Engineer: The target is the Spo0E family sporulation regulatory protein-aspartic acid phosphatase from Bacillus sp. AFS073361.

Target sequence: MDLLYIYIKENVKKRQSREMQVVKMKRYNRHLLELEIEVIRSQLIKTASEKGISHPDVLSLSQLLDSRIIALQKSDSPTV

Starting minibinder: MKALKSLIEAIIEFVDDPSVTEELKKLAEEGDKATTVEEGKKVIEKVIETLKKVDSDNAKEIISDLERFLALN

Co-folded model of the target and the binder:
């Protein structure tokens, strides 16, 4: 009887620990995406200022920025 | 760069290793004070070197992500 109770409590603790690691991983991934977006915006503004808004590098940076914003939005959305 | 400080703080929580926590806290403050992308990249390089001291799968994943970030930016 005491052994079953210990076994159940240990399995509940393991599940809670895995769930907390998922939360920490999601927070880390979100902050990494936010940093990427901040850096790409800064580089986009700099490149547009130096090379002109019609330069191919500006288009490439804009497309990269869009992909990172989409990834951030997906990380915030619950599935199903 | 507040985004860099927030990232390093999240790394501290995800790694959850007391051997590097104080060093990472100092790097988080350096990241907050960074005013250019180049300064921020130097802080990230220091974070990578600090994480190499940790023997964990979480640290290896973060190192891989940060190395990729530096290669792209």
């Amino acid at each position: 009887m005491d052994l079953l109770y210990i076994y159940i409590k240990e399995n509940v603790k393991k599940r809670q620990s895995r769930e907390m690691q998922v939360v920490k991983m999601k927070r880390y991934n979100r902050h990494l995406l936010e940093l990427e977006i901040e850096v790409i915006r800064s580089q986009l503004i700099k490149t547009a200022s130096e090379k002109g808004i019609s330069h191919p590098d500006v288009l490439s940076l804009s497309q990269l920025l869009d992909s990172r914003i989409i990834a951030l939005q997906k990380s915030d959305s619950p599935t199903v | 760069m507040k985004a860099l400080k927030s990232l390093i703080e999240a790394i501290i929580e995800f790694v959850d290793d007391p051997s590097v926590t104080e060093e990472l806290k100092k790097l988080a403050e350096e990241g907050d004070k960074a005013t250019t992308v180049e300064e921020g990249k130097k802080v990230i390089e220091k974070v990578i070197e600090t994480l190499k001291k940790v023997d964990s799968d979480n640290a290896k994943e973060i190192i891989s992500d940060l190395e990729r970030f530096l290669a792209l930016n």

Analyst: Every structure and binding effect discussed here is a computed prediction, not a measurement.

Engineer: True or false: with M1E/N58R, the binder is predicted to bind less well than the starting design.

Analyst: True, much less well. Binder Met1 grazes target Leu35, Glu38 and Val39, whereas Glu1 grazes only Glu38, where like charges may repel. Binder Arg58 gains a hydrogen bond to target Gln21, but neither edit can be judged alone. The starting design remains the current lead.

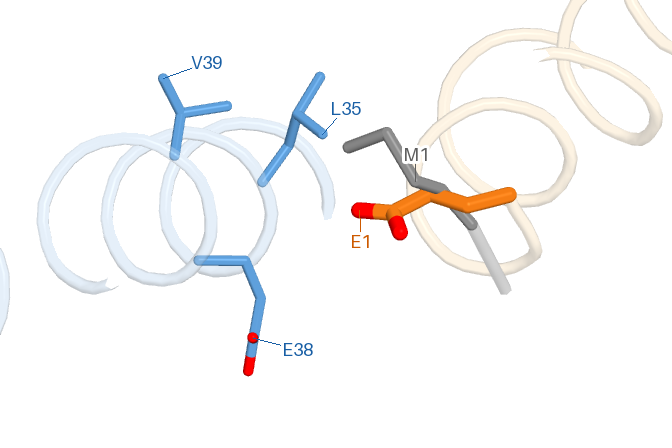
M1E near target Leu35, Glu38 and Val39, with the old side chain gray, the new one orange and target residues blue. The close-ups each come from a single predicted structure, whose polar contacts are dashed; the text goes by what most predictions agree on, which may be fewer bonds.

Engineer: How does S6L/I62M look for binding?

Analyst: Unremarkable, with predicted binding about unchanged. Binder Leu6 rests against target His31 as serine does, and Met62 reaches target Met25 as well as Tyr28. Other contacts appear, but binder Phe14 loses target Tyr28 and binder Asp65 loses target Leu32. Gains and losses may cancel, and neither edit is kept.

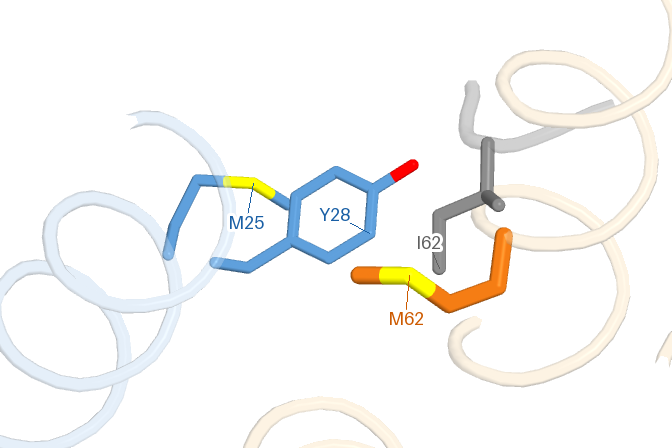
I62M with target Met25 and Tyr28.

Engineer: Would the F14M/I62L/D65Y mutant bind more weakly than the current lead, or more strongly?

Analyst: Far more weakly, by the prediction. In the current lead, all three binder residues touch target Tyr28, with Asp65 hydrogen bonding to it, and Phe14 also covers target Lys24 and Met25. The mutant cannot be placed reliably, so disruption around that tyrosine is only an inference.

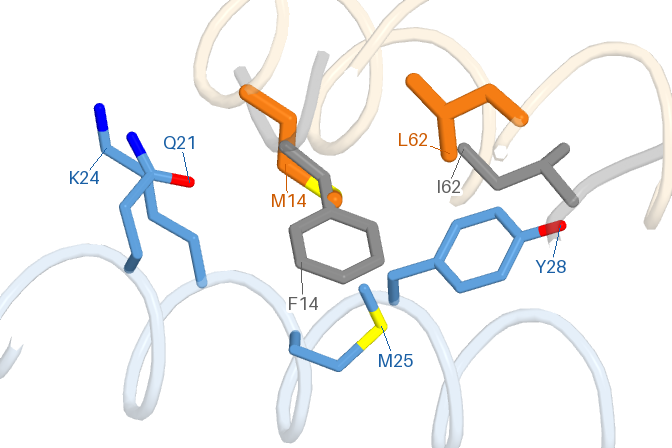
F14M/I62L with target Gln21, Lys24, Met25 and Tyr28.

Engineer: How does L7Q/F14L/N73D compare with the current lead in predicted affinity?

Analyst: It falls far short. Binder Gln7 keeps leucine's contacts with target Tyr28, His31 and Leu32, adds Leu35 and hydrogen bonds to the Leu32 backbone. Burying a polar amide among these largely hydrophobic neighbors may cost more than that bond returns. Binder Leu14 keeps phenylalanine's partners, while Asp73 loses target Val39.

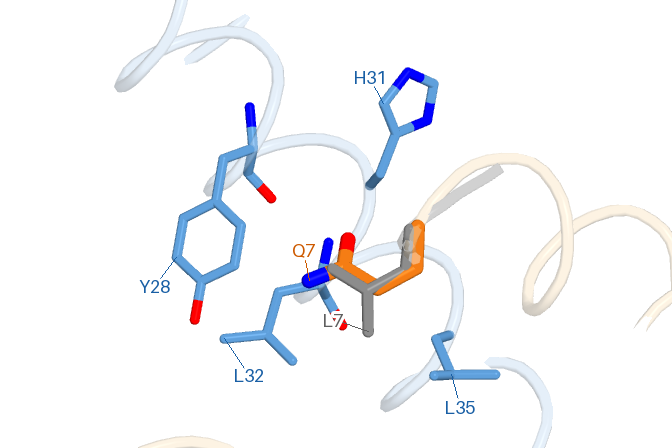
L7Q with target Tyr28, His31, Leu32 and Leu35.

Engineer: Will M1P/F14M/N73D let the binder engage the target more strongly?

Analyst: No, much weaker binding is expected. Binder Pro1 only brushes target Glu38, and Asp73 again loses target Val39. Binder Met14 still meets target Lys24, Met25 and Tyr28, though a flexible chain may fit there less well than a flat ring. The accompanying edits leave that unproven.

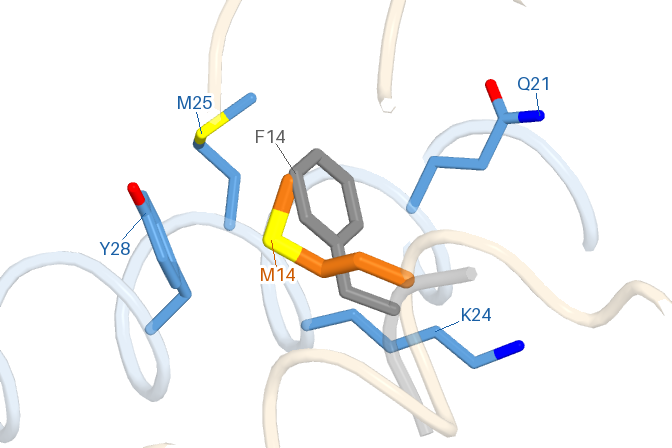
F14M with target Gln21, Lys24, Met25 and Tyr28.

Engineer: Would A10S/E13D/T50V/I62V be a stronger or a weaker candidate?

Analyst: Stronger, the prediction suggests, and it becomes the current lead. Binder Ser10 touches target Tyr28 and His31, where alanine touches Arg27 and Tyr28. The shorter binder Asp13 settles against target Lys24, which glutamate hardly contacts, plausibly suiting its positive charge. Binder Val62 keeps target Tyr28, and binder Val50 makes no lasting target contact. No single edit can take the credit.

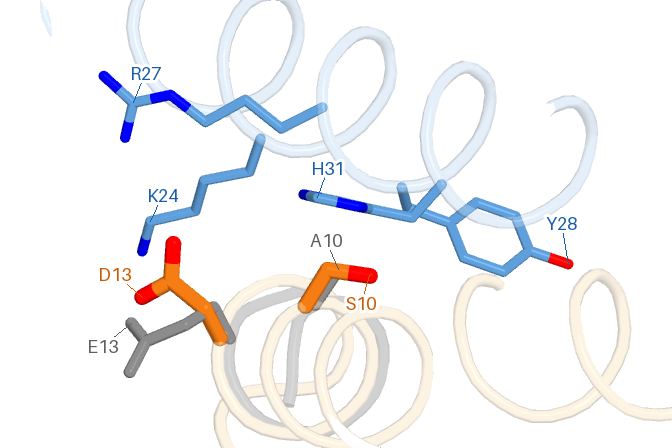
A10S/E13D with target Lys24, Arg27, Tyr28 and His31.

Engineer: True or false: with A3N/D13P/E23K/D65M, the binder no longer matches the current lead in modelled binding.

Analyst: True, it is predicted to bind less well. Binder Met65 still touches target Tyr28 but loses aspartate's hydrogen bond to it, along with the target Leu32 contact. New hydrogen bonds link binder Asn3 to target Glu38 and the binder Pro13 backbone to target Lys24, while binder Lys23 stays off the interface. The lost tyrosine bond, or proline straining the binder's first helix, may outweigh those gains.

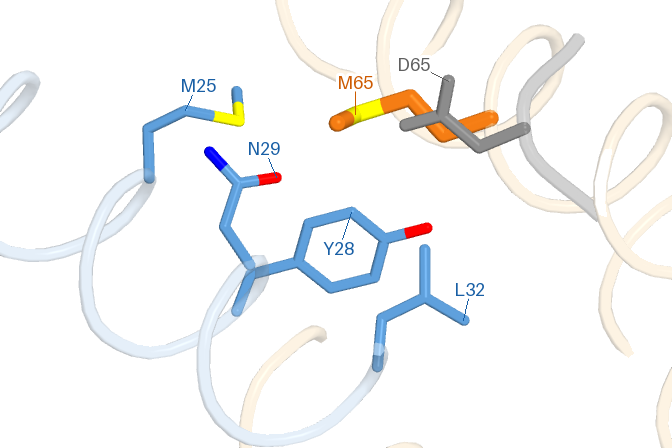
D65M with target Met25, Tyr28, Asn29 and Leu32.

Engineer: How does D13I/A34V/V54A/V62A look for binding?

Analyst: Poor; computed binding deteriorates. Binder Ile13 still lies against target Lys24 but offers no opposite charge, and Ala62 scarcely reaches target Tyr28, against which valine packs. Either could matter, as could the two binder loop edits, which have no stable target contact.

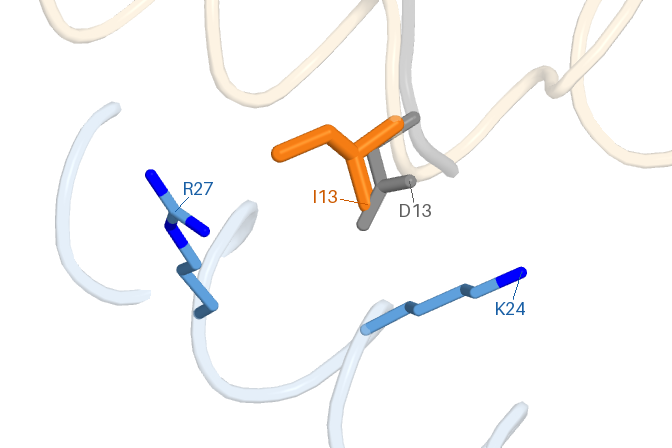
D13I with target Lys24 and Arg27.

Engineer: Would K41F/E45K/A71Q bind more weakly than the current lead, or more strongly?

Analyst: More strongly, by the prediction, so all three edits carry forward. Binder Lys41 has no regular target partner, but Phe41 reaches from the third helix onto target Val39, plausibly extending the hydrophobic interface. Binder Leu72 also gains target Ile40, while binder Asn73 leaves target Val39. Binder Lys45 and Gln71 make no lasting contact, though they could contribute indirectly.

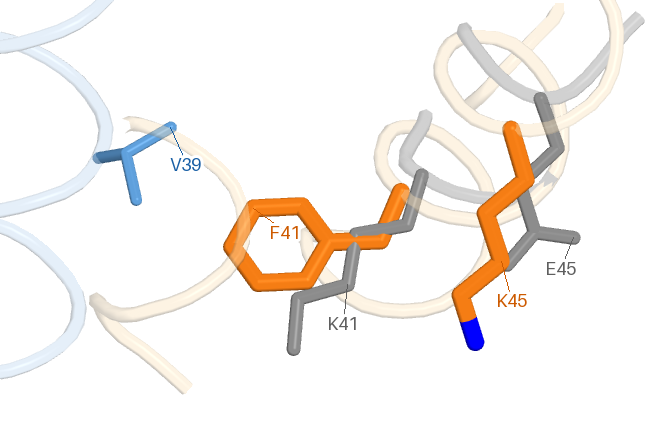
K41F/E45K with target Val39.

Engineer: I would like to know how E22D/E23Q compares with the current lead in predicted affinity.

Analyst: It matches closely. Both positions sit on the binder's second helix and have no persistent target contact before or after, which probably explains why these mild substitutions matter little. They are not kept.

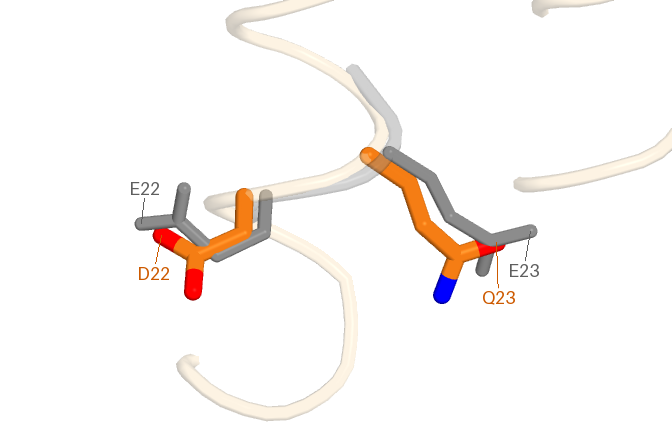
E22D/E23Q, with no target residue close enough to draw.

Engineer: Will L7V/I44V let the binder engage the target more strongly?

Analyst: Yes, stronger binding is predicted, and this mutant becomes the current lead. Binder Leu7 contacts target Tyr28, His31 and Leu32, whereas the smaller Val7 contacts His31 and Leu35. Binder Val44 gives up a faint touch on target Leu35, and binder Asn58 loses a hydrogen bond to target Gln21. Smaller hydrophobic side chains may let the helices seat better, but the contacts alone do not explain the gain.

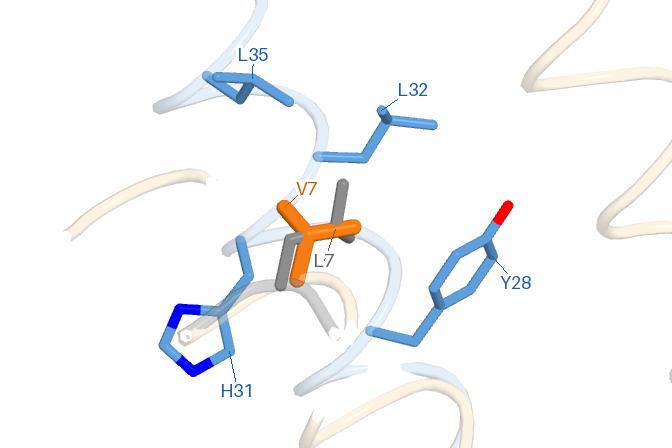
L7V with target Tyr28, His31, Leu32 and Leu35.

Engineer: Would L4D/V7F be a stronger or a weaker candidate?

Analyst: Weaker, as modelled. Binder Leu4 packs against target Leu35, but the charged Asp4 only skims it. Binder Phe7 adds target Tyr28 and Leu32, yet binder Ala3, Ser6 and Phe14 lose target Leu35, His31 and Lys24 respectively, suggesting that its bulk shifts the helix. Binder Asp16 gains a salt bridge to target Lys24, while binder Arg68 comes near the like-charged target Arg68.

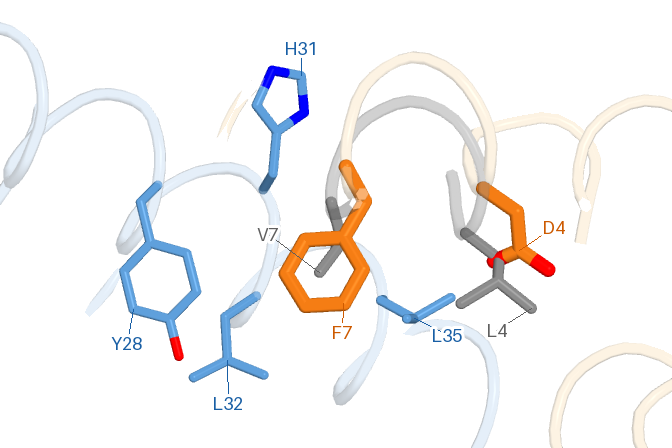
L4D/V7F with target Tyr28, His31, Leu32 and Leu35.

Engineer: True or false: with I11W/D65A/L72E, predicted binding drops below that of the current lead.

Analyst: True, far below. In the current lead, binder Ile11 and Asp65 hold target Tyr28, and binder Leu72 covers target Val39 and Ile40. Tryptophan could crowd the tyrosine, alanine cannot supply aspartate's hydrogen bond, and glutamate brings charge to a hydrophobic patch. These remain inferences, since the mutant has no dependable bound structure.

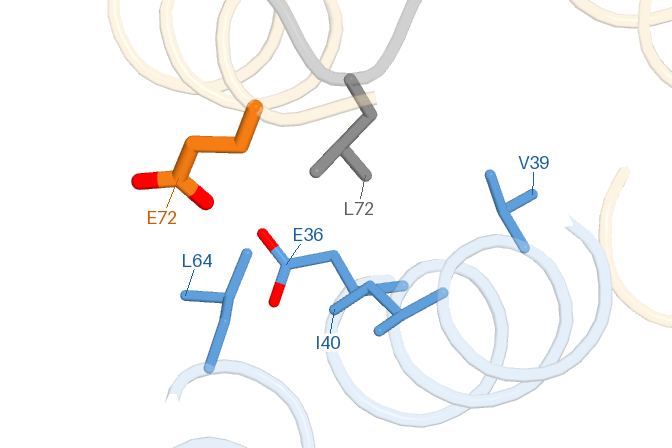
L72E, with the mutant laid onto the earlier design's pose, beside target Glu36, Val39, Ile40 and Leu64.

Engineer: How does V7L/S10W/D13Q look for binding?

Analyst: Very poor; predicted binding falls sharply. Binder Trp10 trades serine's contact with target Tyr28 for Arg27 and His31, hydrogen bonding to the histidine. Binder Gln13 loses aspartate's salt bridge to target Arg27 and most of its contact with target Lys24. Binder Leu7 regains the partners it has in earlier leads, so bulk at position 10 and lost charge at 13 may add to any cost of that reversal.

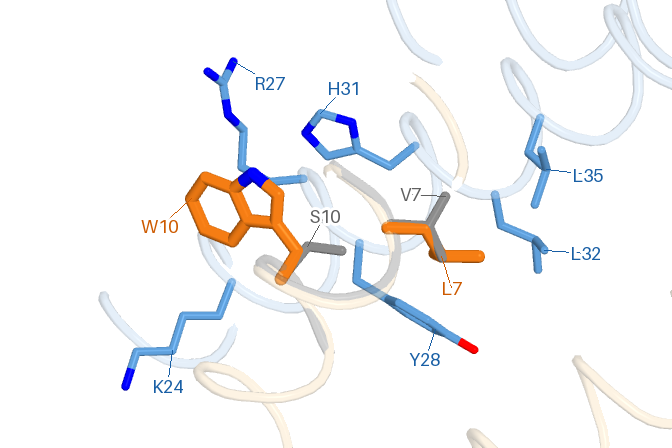
V7L/S10W with target Lys24, Arg27, Tyr28, His31, Leu32 and Leu35.

Engineer: Would L4D/D13I/E61L/L72Y bind more weakly than the current lead, or more strongly?

Analyst: Weaker binding is expected. Binder Asp4 again only skims target Leu35, and Ile13 cannot form the salt bridge to target Arg27. Binder Tyr72 loses leucine's packing against target Val39 and Ile40 and the backbone hydrogen bond to target Gln43. Binder Leu61 merely brushes target Met25 and Tyr28, apparently too little to compensate.

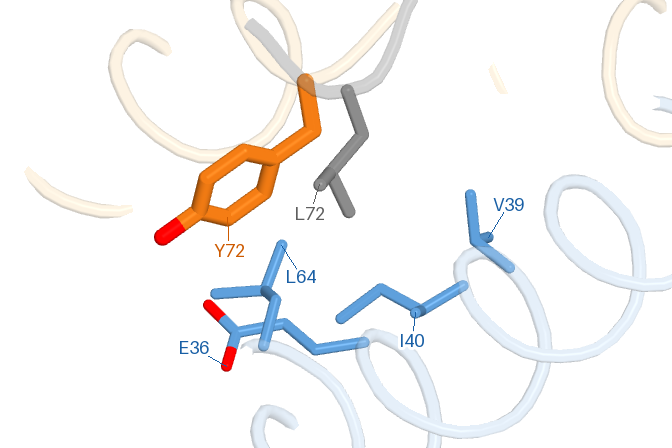
L72Y with target Glu36, Val39, Ile40 and Leu64.

Engineer: How does E23K/K33S/V62A/L72S compare with the current lead in computed affinity?

Analyst: It falls far short. Binder Ala62 hardly reaches target Tyr28, and the small, polar Ser72 lets go of target Val39, Ile40 and Gln43, although binder Asn73 returns to Val39. Binder positions 23 and 33 stay off the interface, so lost hydrophobic packing along the fourth helix is the likelier cause.

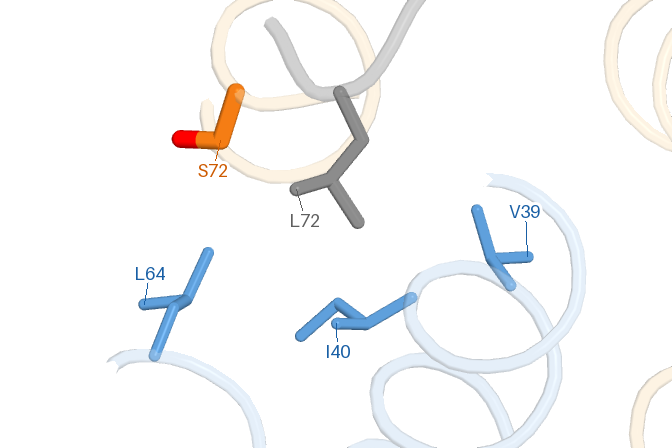
L72S with target Val39, Ile40 and Leu64.

Engineer: Which design is best overall?

Analyst: The one carrying L7V/A10S/E13D/K41F/I44V/E45K/T50V/I62V/A71Q. It is predicted to bind far better than the starting design, with a confidently modelled interface.

Final sequence: MKALKSVIESIIDFVDDPSVTEELKKLAEEGDKATTVEEGFKVVKKVIEVLKKVDSDNAKEVISDLERFLQLN

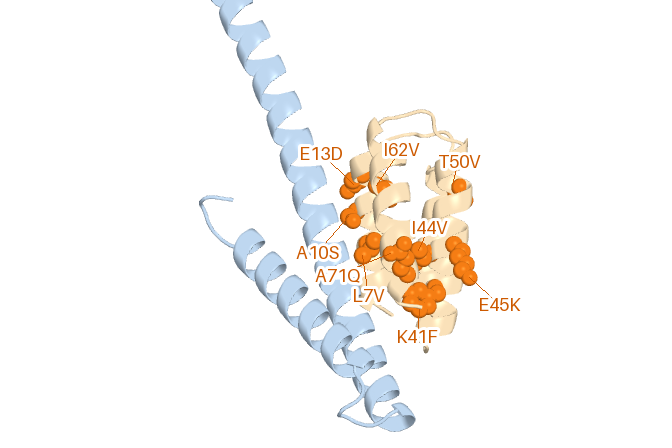
The whole final complex, with the target pale blue, the binder pale orange and side chains that differ from the start as orange spheres.

Engineer: What does this target want from a binder?

Analyst: The predictions favor a mostly hydrophobic face laid along the target helix from Lys24 to Gln43. Target Tyr28 is surrounded by the binder's small Ser10, branched Ile11 and Val62, aromatic Phe14 and hydrogen-bonding Asp65. An acidic binder Asp13 complements target Lys24 and Arg27. Binder Ala3, Leu4 and a compact Val7 cover target Leu35, with Ser6 and Val7 against target His31. Binder Val37, Phe41, Phe69 and Leu72 gather around target Val39, and Leu72 also reaches target Ile40.

The predictions disfavor mutants with aspartate at binder position 4, glutamine or phenylalanine at 7, tryptophan at 10 or 11, or alanine at 62, as well as those replacing Asp13, Phe14, Asp65 or Leu72 in the ways tried. Because the edits come in groups, each preference is an inference, and an added contact or hydrogen bond does not by itself mean better predicted binding.